Client: The target is a type II toxin-antitoxin system HicA family toxin: MQLRNVLKELQKQGLQIISSHKGFSRHVIEVAGKAPAHLPVLTETKNGQTRQVRPAKLHGQIIIFIER

The starting nanobody is: EVQLVESGGGLVQPGGSLRLSCAASGRPLSRYDMAWFRQAPGQEREFVAGILPVGDTTLYADSVRGRFTNSRDNSKNTLYLQMNSLRAEDTAVYYCAADGDGDVEDLASTEDFAYWGQGTLVTVSS

Predicted structure:
Amino acid sequence: MQLRNVLKELQKQGLQIISSHKGFSRHVIEVAGKAPAHLPVLTETKNGQTRQVRPAKLHGQIIIFIER
Amino acid sequence: EVQLVESGGGLVQPGGSLRLSCAASGRPLSRYDMAWFRQAPGQEREFVAGILPVGDTTLYADSVRGRFTNSRDNSKNTLYLQMNSLRAEDTAVYYCAADGDGDVEDLASTEDFAYWGQGTLVTVSS
């Protein structure tokens, strides 16, 4: 599924798109909003900073739900 | 097709450190979501740490947060797991994994990964 359609689907679910960055074969899309409760909470480390996230995959794209 | 070989396992005392390596051949590691999983006897494989194919973003299970550091050296096509402050509960066979083409909702699930090494044993015992 192309990136544009994935972004529209996330927005329809009430999620706020924070960023989108392309890797080799897929995008990593950061979103704010309520994540599905069954997704595990992991600790993300980026540029020496840490936060809690719930990573998922939707239609081949990586979705990072940012926890508060 | 990518092939993965783990190394660096061994016997270590609680509080000690080990560095695991995952050497890849066939394709560049930079193309893949990569992860470390571990499996203790009688348990399912569990997610330990991941690294995304974009930037220096790493992901950690709560049980290893602050103790383990996942990193990648693309010039050596090798993924590393630095394990510090080891505990008896960290005893397991550690596996390196790379994602496949599947569309799996839970990125920390074994089902998201198509390529696996054969594992390296880490024993933490006094």

Consultant: Every structure and outcome here is a prediction, with no binding measurements behind it.

Client: Numbering sequentially along each chain, the first design is p.Thr57Phe, in CDR2, where the threonine rests against target Glu44. Would it outcompete the starting nanobody?

Consultant: No, plausibly it would lose. Phe57 cannot be placed with confidence, so the reason is uncertain, though the ring may be too bulky. The starting nanobody remains the incumbent.

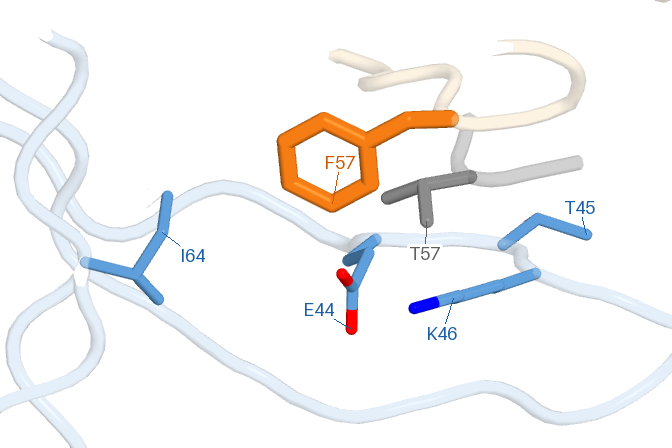
The p.Thr57Phe site, with the old side chain gray, the new one orange, and target Glu44, Thr45, Lys46 and Ile64 blue. Dashes in these pictures mark polar contacts in a single prediction; the text counts only contacts that most of the models share.

Client: Val54 in CDR2 contacts target Val28. True or false: p.Val54Ser would boost affinity.

Consultant: False; predicted affinity stays about level. Serine makes no lasting contact, suggesting that this hydrophobic touch contributes little in the starting design. Val54 stays.

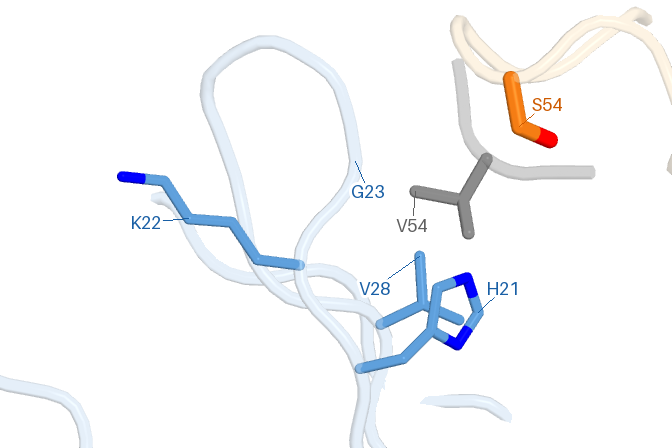
The p.Val54Ser site with target His21, Lys22, Gly23 and Val28.

Client: Rate p.Asp56Glu, at a CDR2 residue that grazes target Thr45 and Lys46.

Consultant: Neutral, most likely. Glutamate only brushes Thr45, and binder Gly100 loses its backbone hydrogen bond to target Arg26. Keeping the same charge at the rim probably changes little. The incumbent stands.

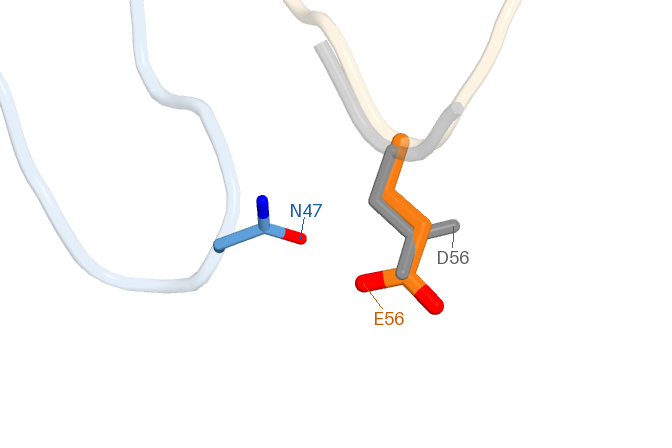
The p.Asp56Glu site with target Asn47.

Client: Asp33 in CDR1 lightly touches target Arg26, Lys57 and Ile62. Does binding rise after p.Asp33Gly?

Consultant: Yes, predicted binding rises sharply, and this becomes the incumbent. Gly33 has no steady contact, while binder Val54 gains one with target Lys22. The aspartate may have paid a price for shedding water without forming a good salt bridge in return.

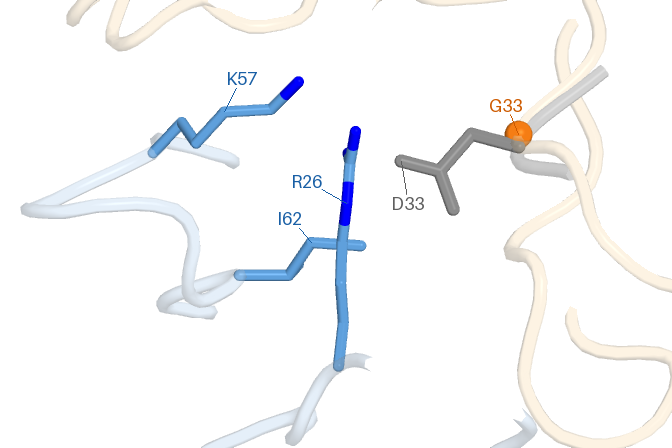
The p.Asp33Gly site with target Arg26, Lys57 and Ile62.

Client: In CDR3, Asp103 leans on target His59 and hydrogen-bonds to the backbone there and at Gly60. Binder Glu105 hydrogen-bonds to target His38 and, backbone to backbone, Lys57. Verdict on p.Asp103Tyr + p.Glu105Asp?

Consultant: Strongly detrimental in the prediction, so neither is kept. Tyr103 has no stable contact, whereas Asp105 retains its hydrogen bonds and nestles against His38. Binder Leu107 trades target Ile62 for Lys57. The lost bonds at 103 are a plausible cause, but the mutations are not separated here.

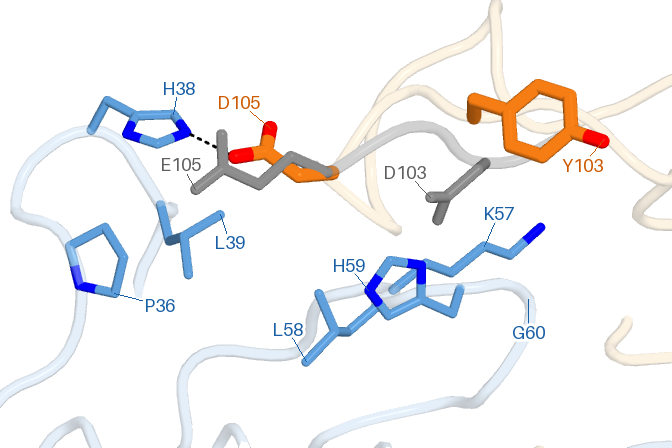
The p.Asp103Tyr + p.Glu105Asp sites with target residues including His38, Lys57, His59 and Gly60.

Client: Take p.Glu105Asp + p.Thr110Val. Glu105 has those same bonds, and Thr110, also in CDR3, has no steady target contact. Does the pair undermine what the incumbent does well?

Consultant: No, it is predicted to build on it, and both carry forward. Asp105 keeps the bonds to target His38 and Lys57, Val110 stays unengaged, and binder Asp103 loses its bond to target Gly60. These contacts don't explain the gain, and neither mutation can take sole credit.

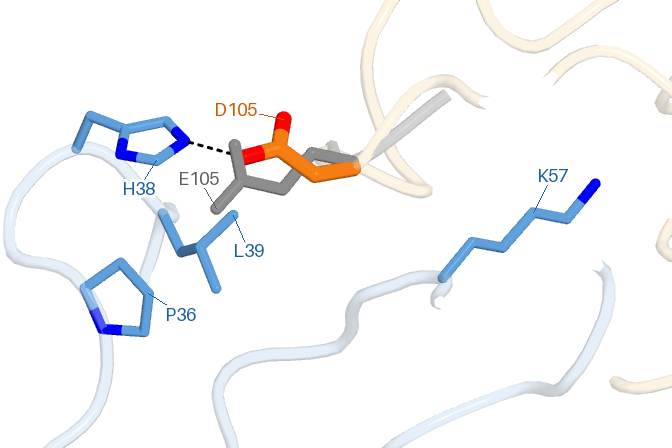
The p.Glu105Asp site with target Pro36, His38, Leu39 and Lys57.

Client: Val104 in CDR3 just brushes target Lys57. Would the p.Val104Gly variant outcompete the incumbent?

Consultant: No, it is expected to lose by a wide margin. Glycine still brushes Lys57, but binder Gly100 loses its hydrogen bond, and Asp112 its salt bridge, to that lysine. Binder Leu107 trades target Ala56 for Lys57. Glycine may loosen the loop that positions these residues.

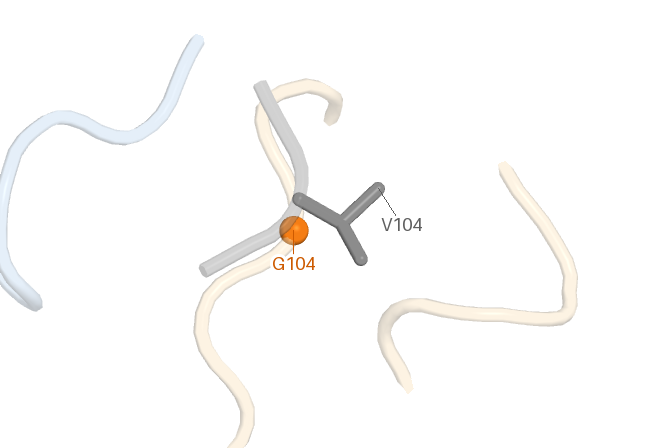
Close-up of p.Val104Gly, with no target residue near enough to draw.

Client: Binder Gly33 now grazes target Arg26. True or false: p.Gly33Arg would boost affinity.

Consultant: False; modelled affinity drops steeply. Arginine puts a positive charge near target Lys57, probably causing repulsion. Binder Gly102 and Leu107 gain contacts with that lysine, but in CDR2, Leu52 loses target Val28, and Val54 loses target His21 and Lys22.

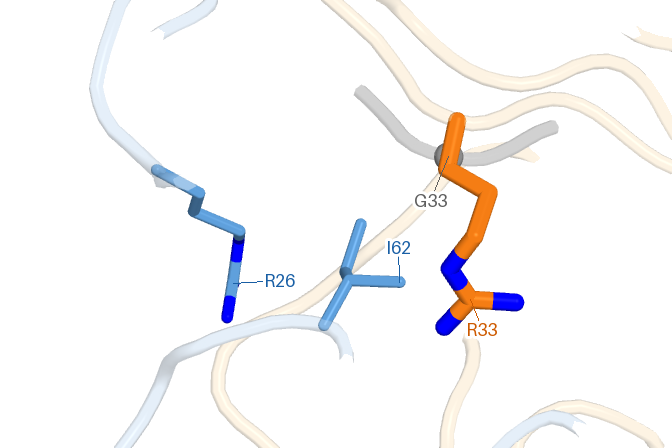
The p.Gly33Arg site with target Arg26 and Ile62.

Client: Pro53 in CDR2 sits against target Ile62, and Asp106 in CDR3 against target Leu39 and Pro40. Rate p.Pro53Asn + p.Asp106Glu.

Consultant: Very harmful, most likely. Glu106 keeps the same partners, but Asn53 leaves Ile62 and only skims target Gly23, Phe24 and Ser25. Binder Val54 loses target Lys22, and binder Asp105 its backbone bond to target Lys57. Losing proline's rigid, nonpolar ring could be responsible, though neither mutation is isolated.

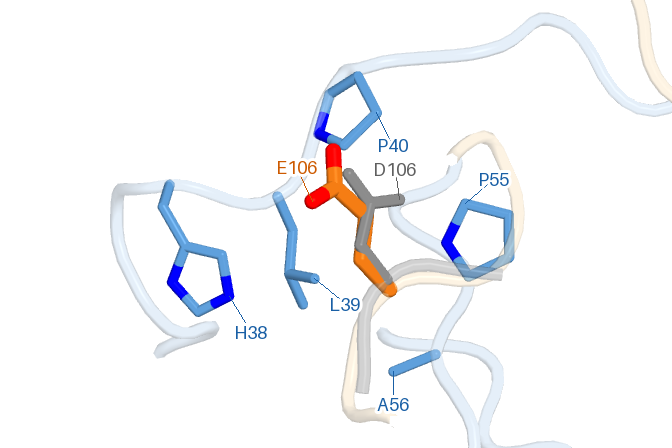
The p.Asp106Glu site with target His38, Leu39, Pro40, Pro55 and Ala56.

Client: In the incumbent, Asp103 no longer has a steady target contact. Determine whether binding rises after p.Asp103Glu.

Consultant: No, computed binding falls a long way. Glu103 touches and hydrogen-bonds to target His59, but binder Gly100 and Asp105 lose their backbone bonds to target Lys57, and binder Val54 loses target His21. The longer side chain may win its contact by pulling the loop out of position.

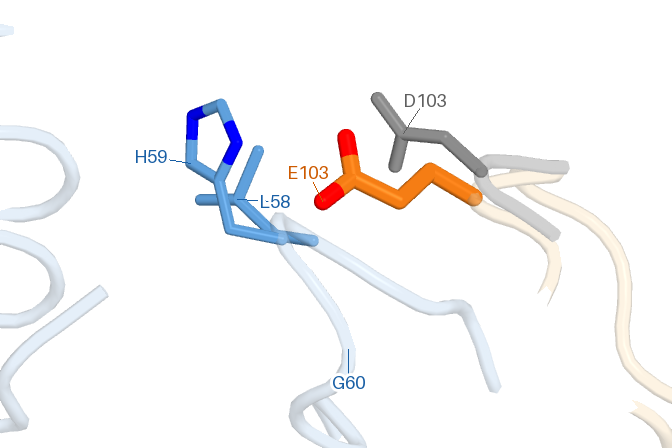
The p.Asp103Glu site with target Leu58, His59 and Gly60.

Client: Verdict on p.Gly33Phe, replacing the CDR1 glycine that grazes target Arg26?

Consultant: Beneficial, by prediction, and it becomes the incumbent. Phe33 lightly touches target Arg26 and Ile62, and binder Leu107 gains contact with target Lys57. Since aspartate and arginine both fare much worse than glycine, the site seems to prefer an uncharged residue, and the ring may fill spare space.

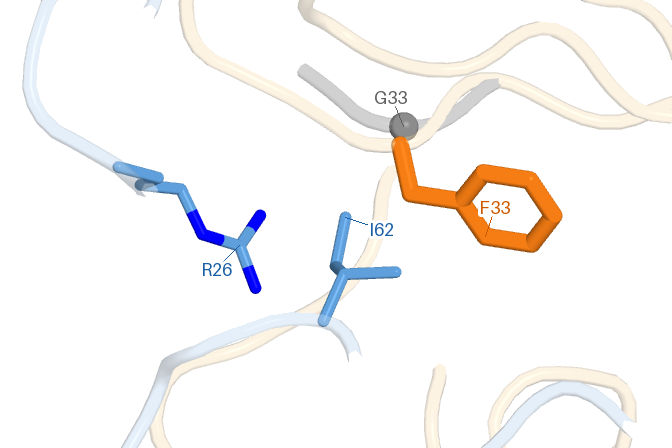
The p.Gly33Phe site with target Arg26 and Ile62.

Client: In CDR3, Val104 brushes target Lys57, while Asp112 lies against it and forms a salt bridge. Does p.Val104Gly + p.Asp112Ala undermine the incumbent?

Consultant: No, it is predicted to keep pace, though it is not adopted. Both new residues only skim Lys57. Binder Ala108 gains target Pro40, while binder Leu52 and Val54 lose target Ile62 and His21, respectively. The salt bridge seems dispensable in this combination, perhaps because the loop settles differently.

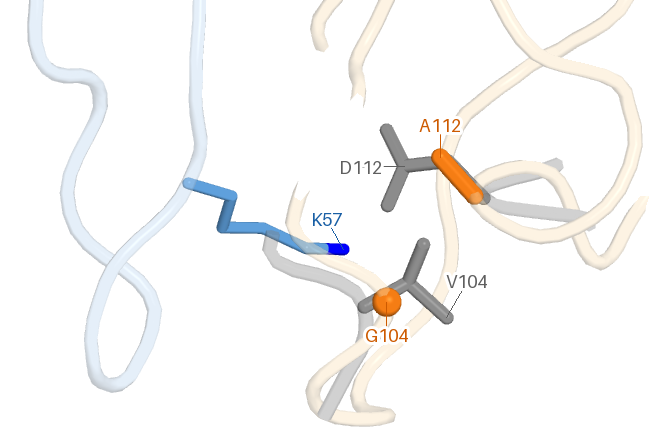
The p.Val104Gly + p.Asp112Ala sites with target Lys57.

Client: Would p.Val104Gly alone, at that same glancing contact with target Lys57, outcompete the incumbent now that it carries Phe33?

Consultant: No, plausibly it would lose. Gly104 still brushes Lys57, and binder Gly102 and Asp103 gain hydrogen bonds. However, the lysine loses its links to binder Asp105 and Asp112, and binder Thr58 loses a bond to target Thr45. Flexibility may again be costly, although the contacts don't explain why the penalty disappears alongside Ala112.

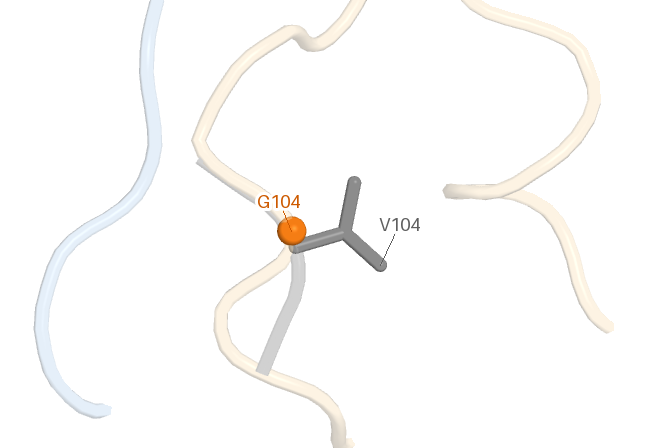
Close-up of p.Val104Gly, with no target residue within drawing range.

Client: Leu107 in CDR3 nestles among target Pro55, Ala56, Lys57 and Ile62. True or false: p.Leu107Lys would boost affinity.

Consultant: False; predicted affinity goes down sharply. Lys107 retains only a faint touch on target Lys57, and packing shifts elsewhere, with binder Phe33 replacing Leu52 against target Ile62. A positive charge probably suits neither this largely nonpolar patch nor the lysine beside it.

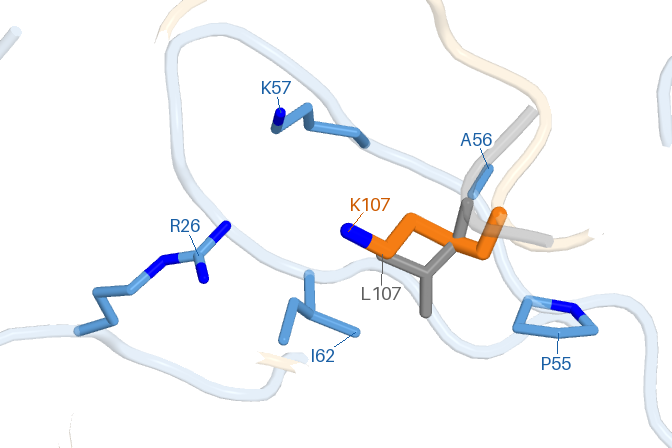
The p.Leu107Lys site with target Arg26, Pro55, Ala56, Lys57 and Ile62.

Client: Neither Leu29 in CDR1 nor Asp101 in CDR3 steadily contacts the target. Rate p.Leu29Ile + p.Asp101Pro.

Consultant: Neutral, most likely. The replacements don't engage the target either, which may be why the pair is tolerated. The incumbent stays.

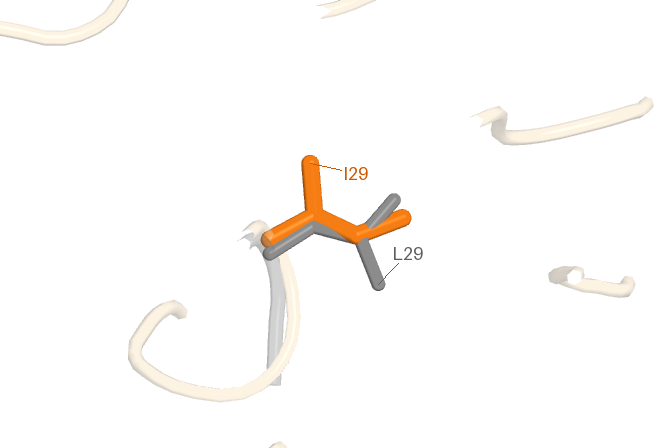
Close-up of p.Leu29Ile, with no target residue near enough to draw.

Client: Leu52 in CDR2 presses against target Val28, Ile62 and Ile64. Determine whether binding rises after p.Leu52Pro.

Consultant: No, it is predicted to fall. Proline barely reaches Val28 and Ile62. Binder Arg31 and Pro53 gain contacts with target Arg26, but these apparently cannot replace leucine's coverage of the hydrophobic patch.

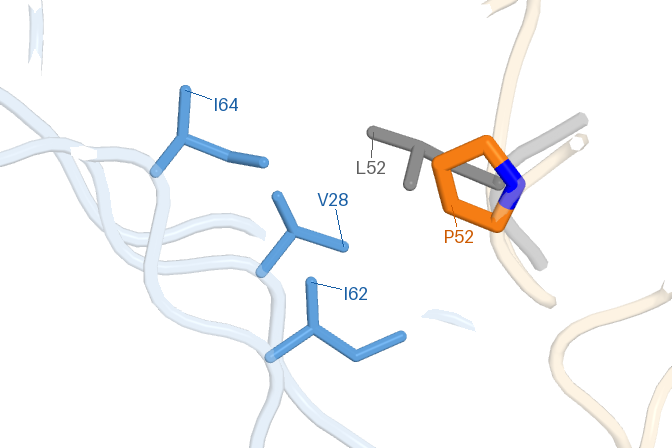
The p.Leu52Pro site with target Val28, Ile62 and Ile64.

Client: Verdict on p.Val104Glu, at the CDR3 valine that skims target Lys57?

Consultant: Neutral, in the prediction, so valine stays. Glutamate also just skims Lys57, without a salt bridge. This suggests that glycine's penalty, when introduced alone, comes from backbone freedom more than from lost hydrophobicity.

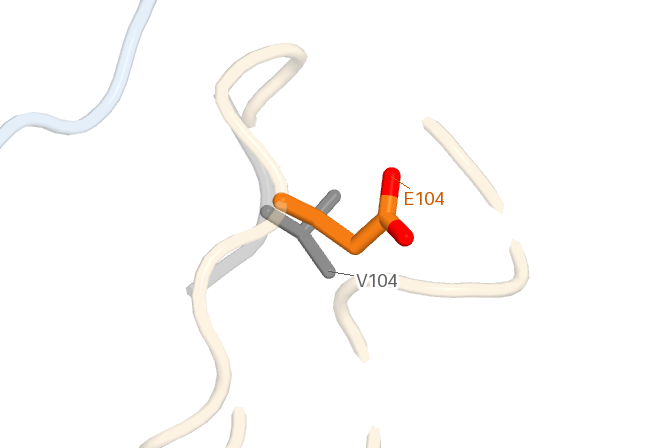
Close-up of p.Val104Glu, with no target residue close enough to show.

Client: Which design is best overall?

Consultant: The one carrying p.Asp33Phe + p.Glu105Asp + p.Thr110Val. It is predicted to bind far better than the start, with a confidently modelled interface. Its sequence is: EVQLVESGGGLVQPGGSLRLSCAASGRPLSRYFMAWFRQAPGQEREFVAGILPVGDTTLYADSVRGRFTNSRDNSKNTLYLQMNSLRAEDTAVYYCAADGDGDVDDLASVEDFAYWGQGTLVTVSS

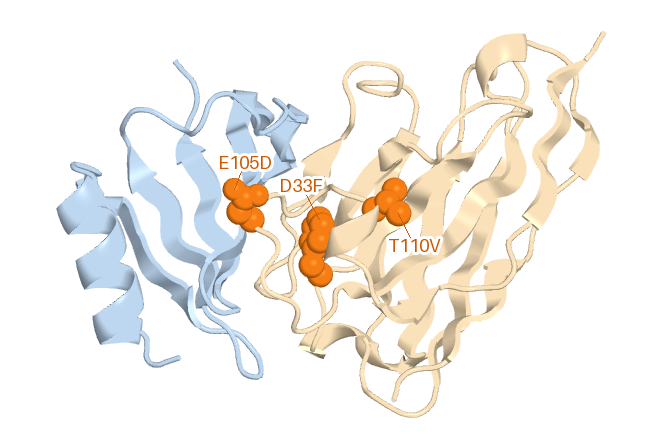
The final complex, with the target pale blue, the binder pale orange, and side chains that differ from the start as orange spheres.

Client: What does this target want from a binder?

Consultant: The predictions favor nonpolar side chains over its strands, especially binder Leu52 on target Val28, Ile62 and Ile64, and binder Leu107 on target Pro55, Ala56, Lys57 and Ile62. Binder Pro53 adds packing, while Thr58 and Tyr60 pair their backbones with target Thr45 and Thr43.

They also favor a CDR3 arranged around target Lys57, with salt bridges from binder Asp99 and Asp112 and backbone bonds from Gly100 and Asp105. Asp99 also reaches target Arg26, and Asp105 target His38. Despite the positive charges nearby, binder position 33 does best uncharged, with phenylalanine ahead of glycine.

In the binder, the predictions argue against aspartate or arginine at 33, proline at 52, phenylalanine at 57, glutamate at 103, glycine alone at 104 and lysine at 107. A new contact appears to be a poor trade when it costs the existing hydrophobic packing or the backbone bonds to target Lys57.